# Minibinder replacements against a dipteran SPRY domain-containing protein

The target was a SPRY domain-containing protein from Diptera.

Target sequence: MFCCLRTCFNGELRTPVAAQRPREPDIQLDTANMGHEVVIVKNGKRLCGSGGALATAPLVQSKSYFEVKIQQSGMWAVGIATRQTDLNKTRGGSDKDSWTLCSDNTIRNNDQTLLTIKGIEQSTASIITDESLASVVTTEPMQHTCLPSEGDTIGIAYDHVELNFYLNGKNLEVPVLNIKGTVYPALYVDDGAILDIILDNFSFSPPAGFDKIMIEQSLL

Starting minibinder: GAEEELRRKRRKARRLLAMFPDELKELMADAEDEENREEFEFINRQAMRAVGLNEEEYMAELRLALQ

Predicted complex (target, then binder):
Amino acid sequence: MFCCLRTCFNGELRTPVAAQRPREPDIQLDTANMGHEVVIVKNGKRLCGSGGALATAPLVQSKSYFEVKIQQSGMWAVGIATRQTDLNKTRGGSDKDSWTLCSDNTIRNNDQTLLTIKGIEQSTASIITDESLASVVTTEPMQHTCLPSEGDTIGIAYDHVELNFYLNGKNLEVPVLNIKGTVYPALYVDDGAILDIILDNFSFSPPAGFDKIMIEQSLL
Amino acid sequence: GAEEELRRKRRKARRLLAMFPDELKELMADAEDEENREEFEFINRQAMRAVGLNEEEYMAELRLALQ
């Protein structure tokens, strides 16, 4: 049934894989748009090495959301970029074609710092419960600024008006404006950083009205 | 020199291969699966290109990483 479809050039004797109706292709990091010194593993979901990669689908729907987990610390950047970005640079936002939150807590484009993030304020309380020695229960709230670090999840939301970043589901409140062109998810790594792109089954709820990146609906 | 450059590339390979040893081992555990063999080979082609070693030099570093 399939013997006539083998190519003669390679002399391969492999049986053809039985054709199945293709499912909608999964979005992943794009092996056709990656730097020379990066390595993509985990079936297109993890970026290692030095440099950048784009995902396979552009953000053309009205409200797009995706996540990136900081699997290992180092120098990293996450955000969006056009196909013209320089993926052999290890720092995102280093050209006019990329807009990224970077591991130094800056948001960058065109090699300029647009904003420095202040992080997410988190309060904790300390209580002394040793009744035999302590006469004071201390419930002083301690303010800690939580900035992106290893193990955290960065949410990225784009609606063609602004790009917003989330840290573990909380809005960092640093909208990026004036983004032009057809943009893709973009990840950059160096100095031992490892990033996982999360394109579905998110760790946090997308902001209201935002959805995962979709390919075929955006073509209509 | 050439010796210093090779030493630098080998260090780069060791650092890089330490980032995904479990992924490589998982693919090797079911190497009869053609997709796993292809993914294993593709990951290693990427890594070899990234560190600039020839095949013989790279395979030596890969064997160490998979111990």

All structures and binding outcomes described here were predicted by computation, and none was measured.

## Binder helices along the target's V39–V41 strand

The K12H/E23I/Q46W mutant underperformed the starting design by a wide margin in silico. Binder K12 had formed a salt bridge with target E37, while E23 and Q46 had hydrogen-bonded to the target backbone at K42 and I40, respectively. The new side chains were chemically ill suited to those roles, but no reliable complex emerged and their effects could not be separated.

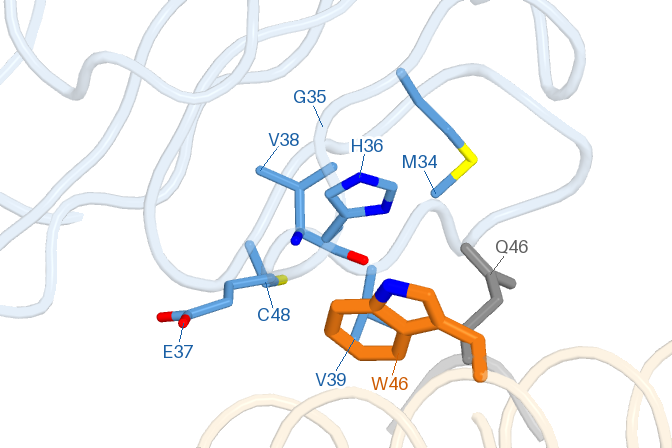
Q46W laid onto the earlier pose near target M34, V39 and C48, with the old side chain gray, the new one orange and target residues blue. These views use one predicted model apiece and draw its polar contacts as dashes; the description keeps to bonds found in a majority of the models.

A47V reduced predicted binding. The helix 3 alanine had only grazed target V39, whereas valine rested against it and the binder shifted, suggesting little room for extra bulk.

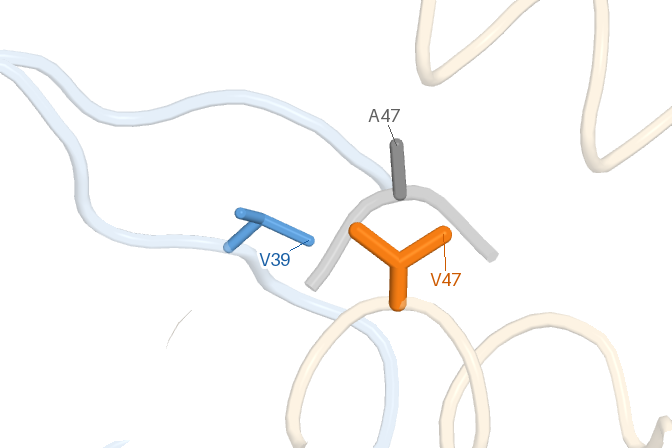
A47V beside target V39.

L16A/M19A/R49P came out far behind in the prediction, with no dependable binding mode. In helix 1, L16 had covered target V39 and M19 had lain against C48, G192 and I194, while R49 in helix 3 had met target H36. The alanines probably gave up nonpolar contact, and proline may have disrupted the helix.

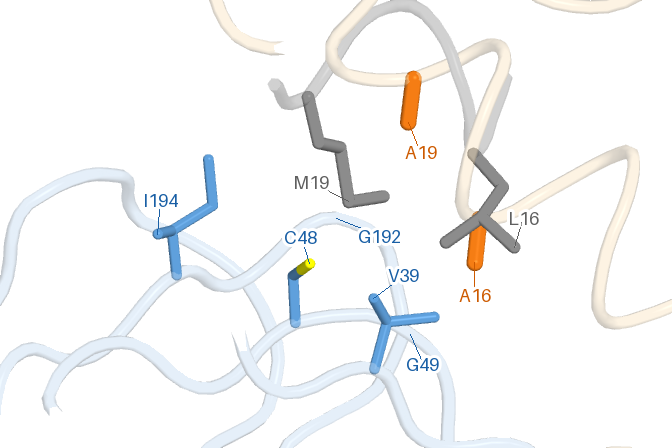
L16A and M19A near target V39, C48, G192 and I194.

E34D/I43W/A50T was expected to be a much weaker binder and could not be placed reliably. Binder E34 had merely brushed target R14, but I43 and A50 had sat against target V41 and E37. Enlarging these two may have crowded the interface.

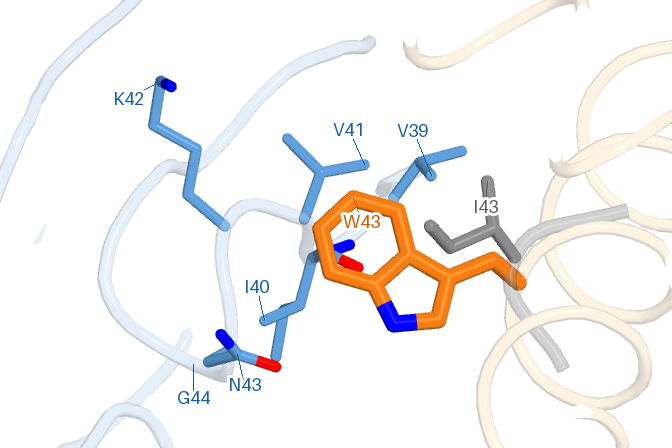
I43W laid onto the earlier pose near target V39 through G44.

Predicted binding fell sharply with E23R/E34D/F42R, and the binder moved. R23 hydrogen-bonded to target N43, giving up the glutamate's contacts with target V41 and K42. Binder R42 lost the phenylalanine's contact with target T31, and D34 made no lasting contact. Charge reversal beside the target lysine was one plausible cause.

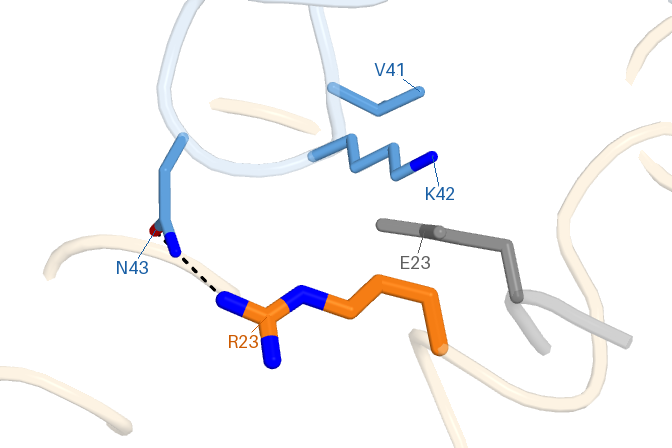
E23R near target V41, K42 and N43.

## Contacts around target T31, N43 and the amino terminus

F42L outperformed the starting design in silico and became the working design. Leucine only skimmed target T31, where phenylalanine had packed, and the binder settled differently. Binder E23 gained a salt bridge with target R46, E39 a hydrogen bond to the target N43 backbone, and N44 a contact with target F2, although M19 left target G192. The benefit therefore seemed to come from repositioning, which the smaller side chain may have allowed.

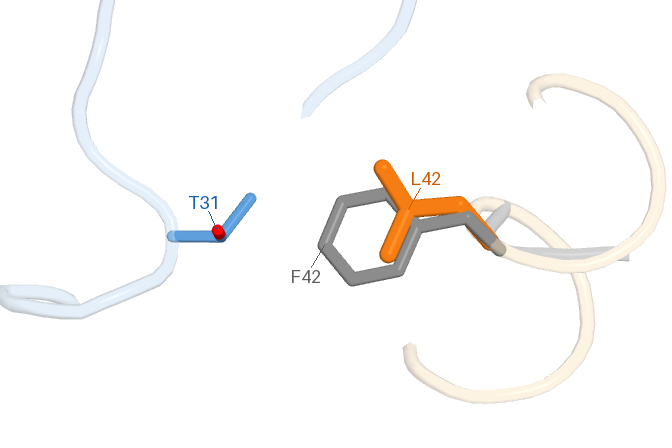
F42L beside target T31, with the old binder laid onto the new pose.

E34Y/E55H/L62A fell far behind the working design in the prediction. In helix 4, E55 had lightly touched target M1, F2 and C4, and L62 had rested on target F9. None of the new residues kept a stable contact. The binder shifted, with E23 trading target R46 for K42, F20 leaving target C48, and E39 losing its bond to target N43. Weaker support from helix 4 may have contributed.

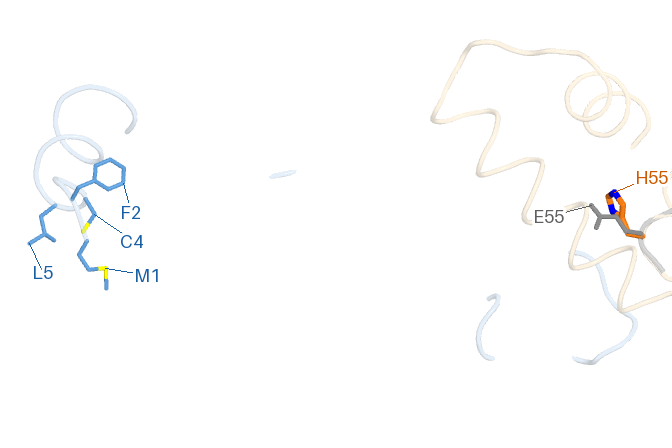
E55H near target M1, F2, C4 and L5.

E39M was expected to be a weaker binder. Methionine could not reproduce the glutamate's hydrogen bond to the target N43 backbone and scarcely reached that residue. As the binder moved, F20 left target C48 and E23 left target R46. Renewed contacts from M19 to target G192 and from E23 to the target K42 backbone apparently did not compensate.

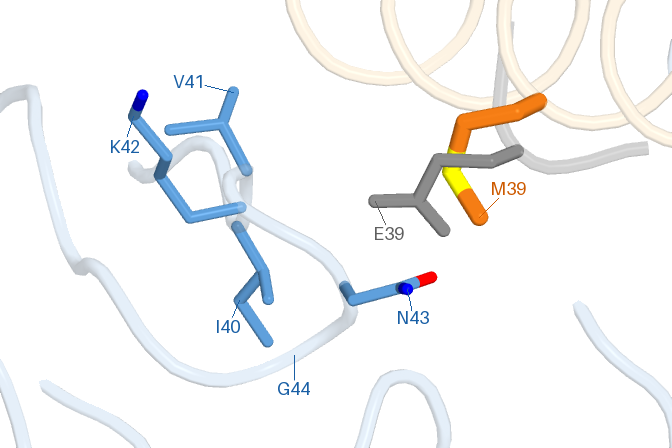
E39M near target V41, K42 and N43.

## The helix 1–2 junction and the target-facing side of helix 3

M19Q/P21V/K25R improved predicted binding and was carried forward, with F42L, as the working design. Q19 preserved the methionine's packing against target C48 and I194, and its amide added a hydrogen bond to the target G49 backbone. Binder positions 21 and 25 had no persistent target contact before or after. E23 and E39 both gained bonds to the target K42 backbone, while E23 lost target R46 and R45 lost target F2. Q19 offered the most direct explanation, but it was never tested alone.

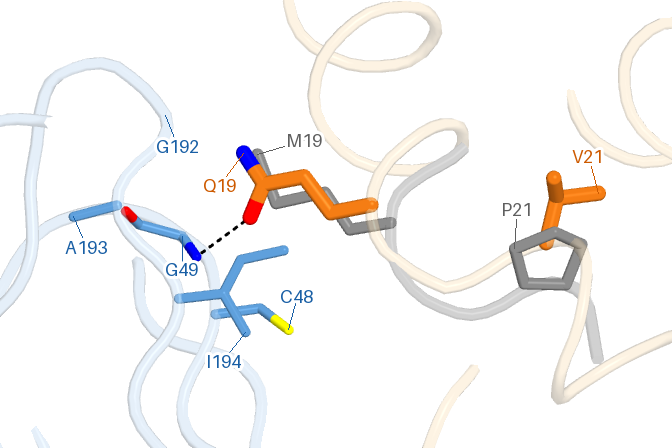
M19Q and P21V, with target C48, G49, G192 and I194.

E34P left predicted binding essentially unchanged and was not retained. Neither side chain engaged the target consistently. Binder E26 gained a salt bridge with target K42 and R45 touched target F2, without evident benefit.

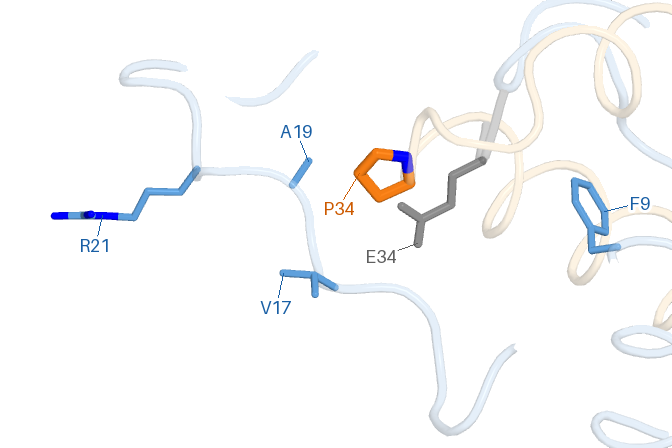
E34P with target F9, V17, A19 and R21.

Q46V underperformed severely in silico. The glutamine had lain across target M34, V39 and I40 and hydrogen-bonded to the I40 backbone, whereas valine reached only M34. The binder shifted, and E23 lost its bond to the target K42 backbone. This single replacement suggested that the site needed glutamine's reach and polar tip.

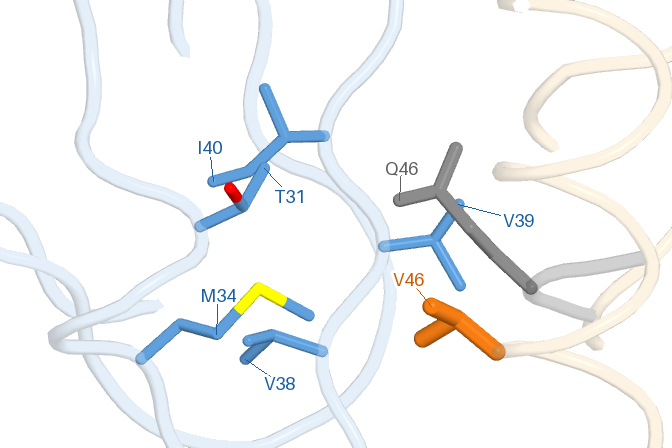
Q46V near target M34, V39 and I40.

E35L came out about level in the prediction and was set aside. Neither residue held a target contact, and binder E39 lost its bond to the target K42 backbone at no apparent cost.

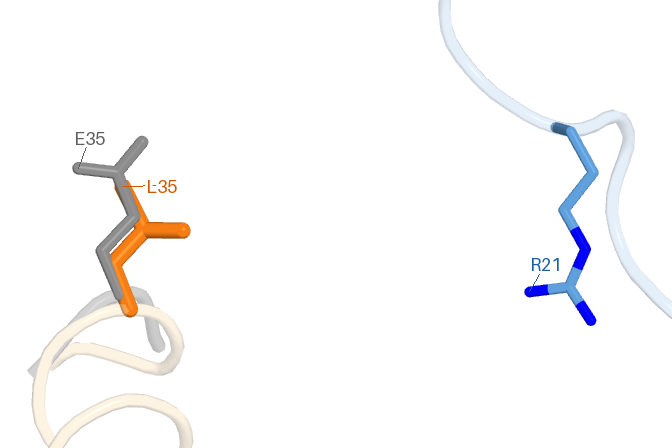
E35L with target R21.

## Contacts around target E37, K42 and N43

Predicted binding was greatly reduced by K12H/E23S/A47L, which gave no credible complex. Histidine was unlikely to sustain the salt bridge with target E37, and serine was probably too short to match the glutamate's contacts with target V41 and K42. Leucine added bulk beside target V39, where valine had already been unfavorable. Any of these could have contributed.

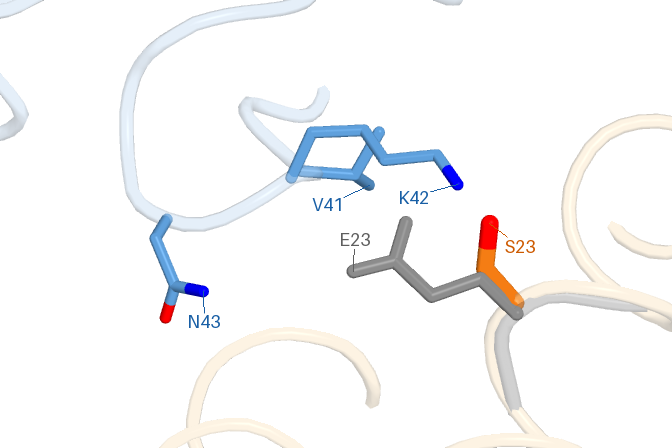
E23S laid onto the earlier pose near target V41, K42 and N43.

E39L came out behind the working design in the prediction. Glutamate had rested against target N43 and bonded to the backbone of both K42 and N43, but leucine made no lasting contact and the binder moved. Together with E39M, this suggested that the target loop favored a hydrogen-bond acceptor over a nonpolar side chain.

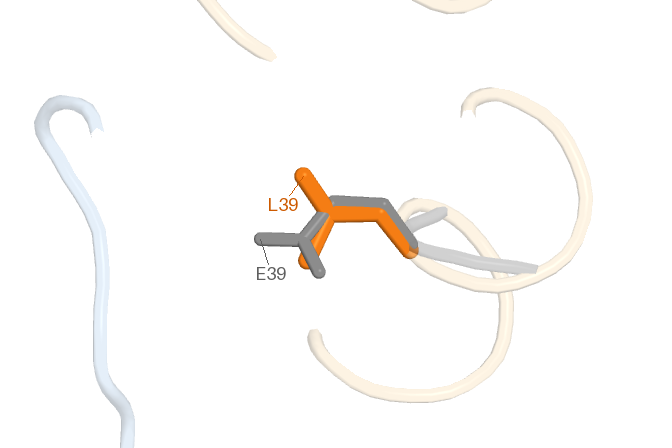
E39L with the old binder laid onto the new pose and no target residue close enough to be drawn.

## Helix 3 and the neighboring F20 loop

E41R performed about as well as the working design in silico and was not adopted. Glutamate had grazed target L5 and R6, whereas arginine lay against target C8 and E12 and bonded to the C8 backbone. With the binder repositioned, R37 and F40 also met target C8, and N44 met target F9. The contacts did not explain why these additions brought no advantage.

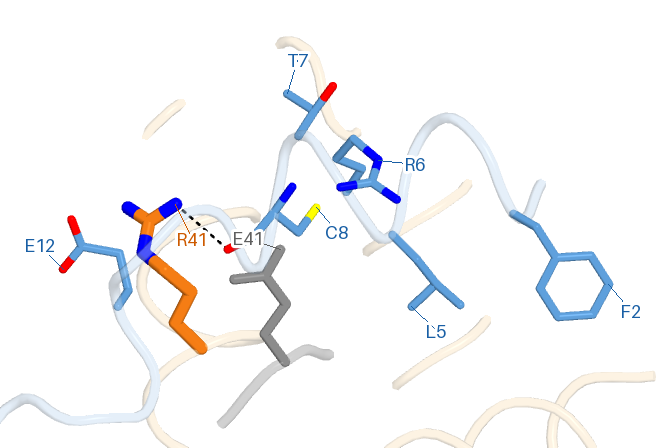
E41R near target L5, R6, C8 and E12.

F20V/E39N/Q46I was expected to be a far weaker binder. V20 retained target V41 and C48 but lost V39. N39 still hydrogen-bonded to target N43, though without the glutamate's backbone bonds. I46 touched target M34 and V39 but lost I40 and its backbone bond. The binder shifted, and new links from Q19 to the target G192 backbone and from E26 to target K42 were evidently insufficient. The result was consistent with Q46V, although the other replacements may have shared responsibility.

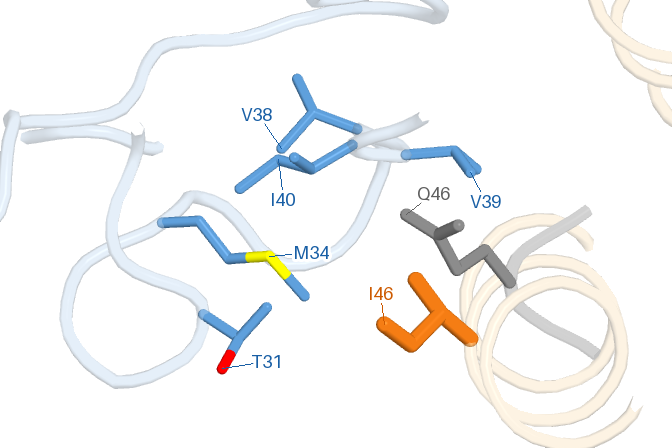
Q46I near target M34, V39 and I40.

R45Y made no appreciable difference to predicted binding and was not kept. The binder moved, but neither arginine nor tyrosine maintained contact with the target.

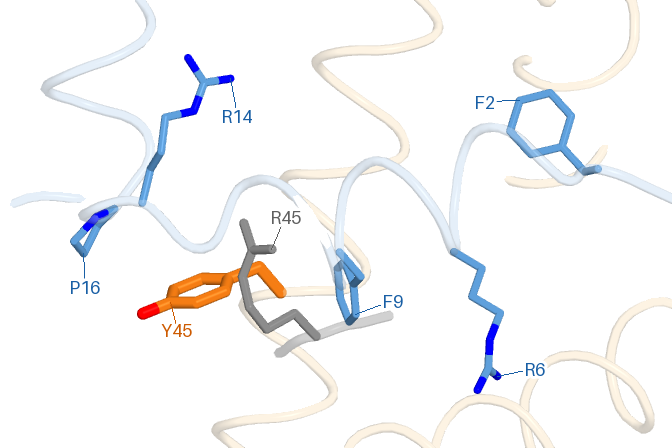
R45Y with target F2, R6, F9, R14 and P16.

## Interface requirements

The best design overall carried M19Q/P21V/K25R/F42L. Its interface was modelled with confidence, and it was expected to be a much stronger binder than the starting design.

Final sequence: GAEEELRRKRRKARRLLAQFVDELRELMADAEDEENREEFELINRQAMRAVGLNEEEYMAELRLALQ

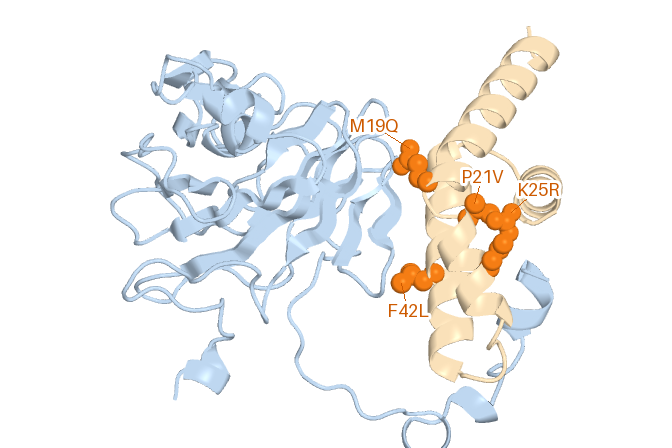
The final complex, with the target pale blue, the binder pale orange and side chains that differ from the start as orange spheres.

The predictions favored a nonpolar patch, formed by binder L16, F20 and I43, over target V39, V41 and C48, bordered by polar side chains that reached the target backbone. Single replacements supported glutamine at binder position 46, bonded to target I40, and glutamate at 39, bonded to the target K42–N43 loop. They also favored alanine over valine at 47 and leucine over phenylalanine at 42.

Support for the nonpolar patch, for Q19 at target G49, for E23 at target K42 and for K12 paired with target E37 came only from combined replacements. The same held for the peripheral binder residues R49 and A50, which met target H36 and E37, and for E55, which paired with target R6 in the final model. Binder M59 rested on target F2 but was never varied.

The predictions disfavored nonpolar replacements at binder positions 39 and 46, added bulk at 47, and possibly enlargement at 43 or 50. Single replacements at 34, 35, 41 and 45 were tolerated without benefit, even when they added contacts near the target's amino terminus.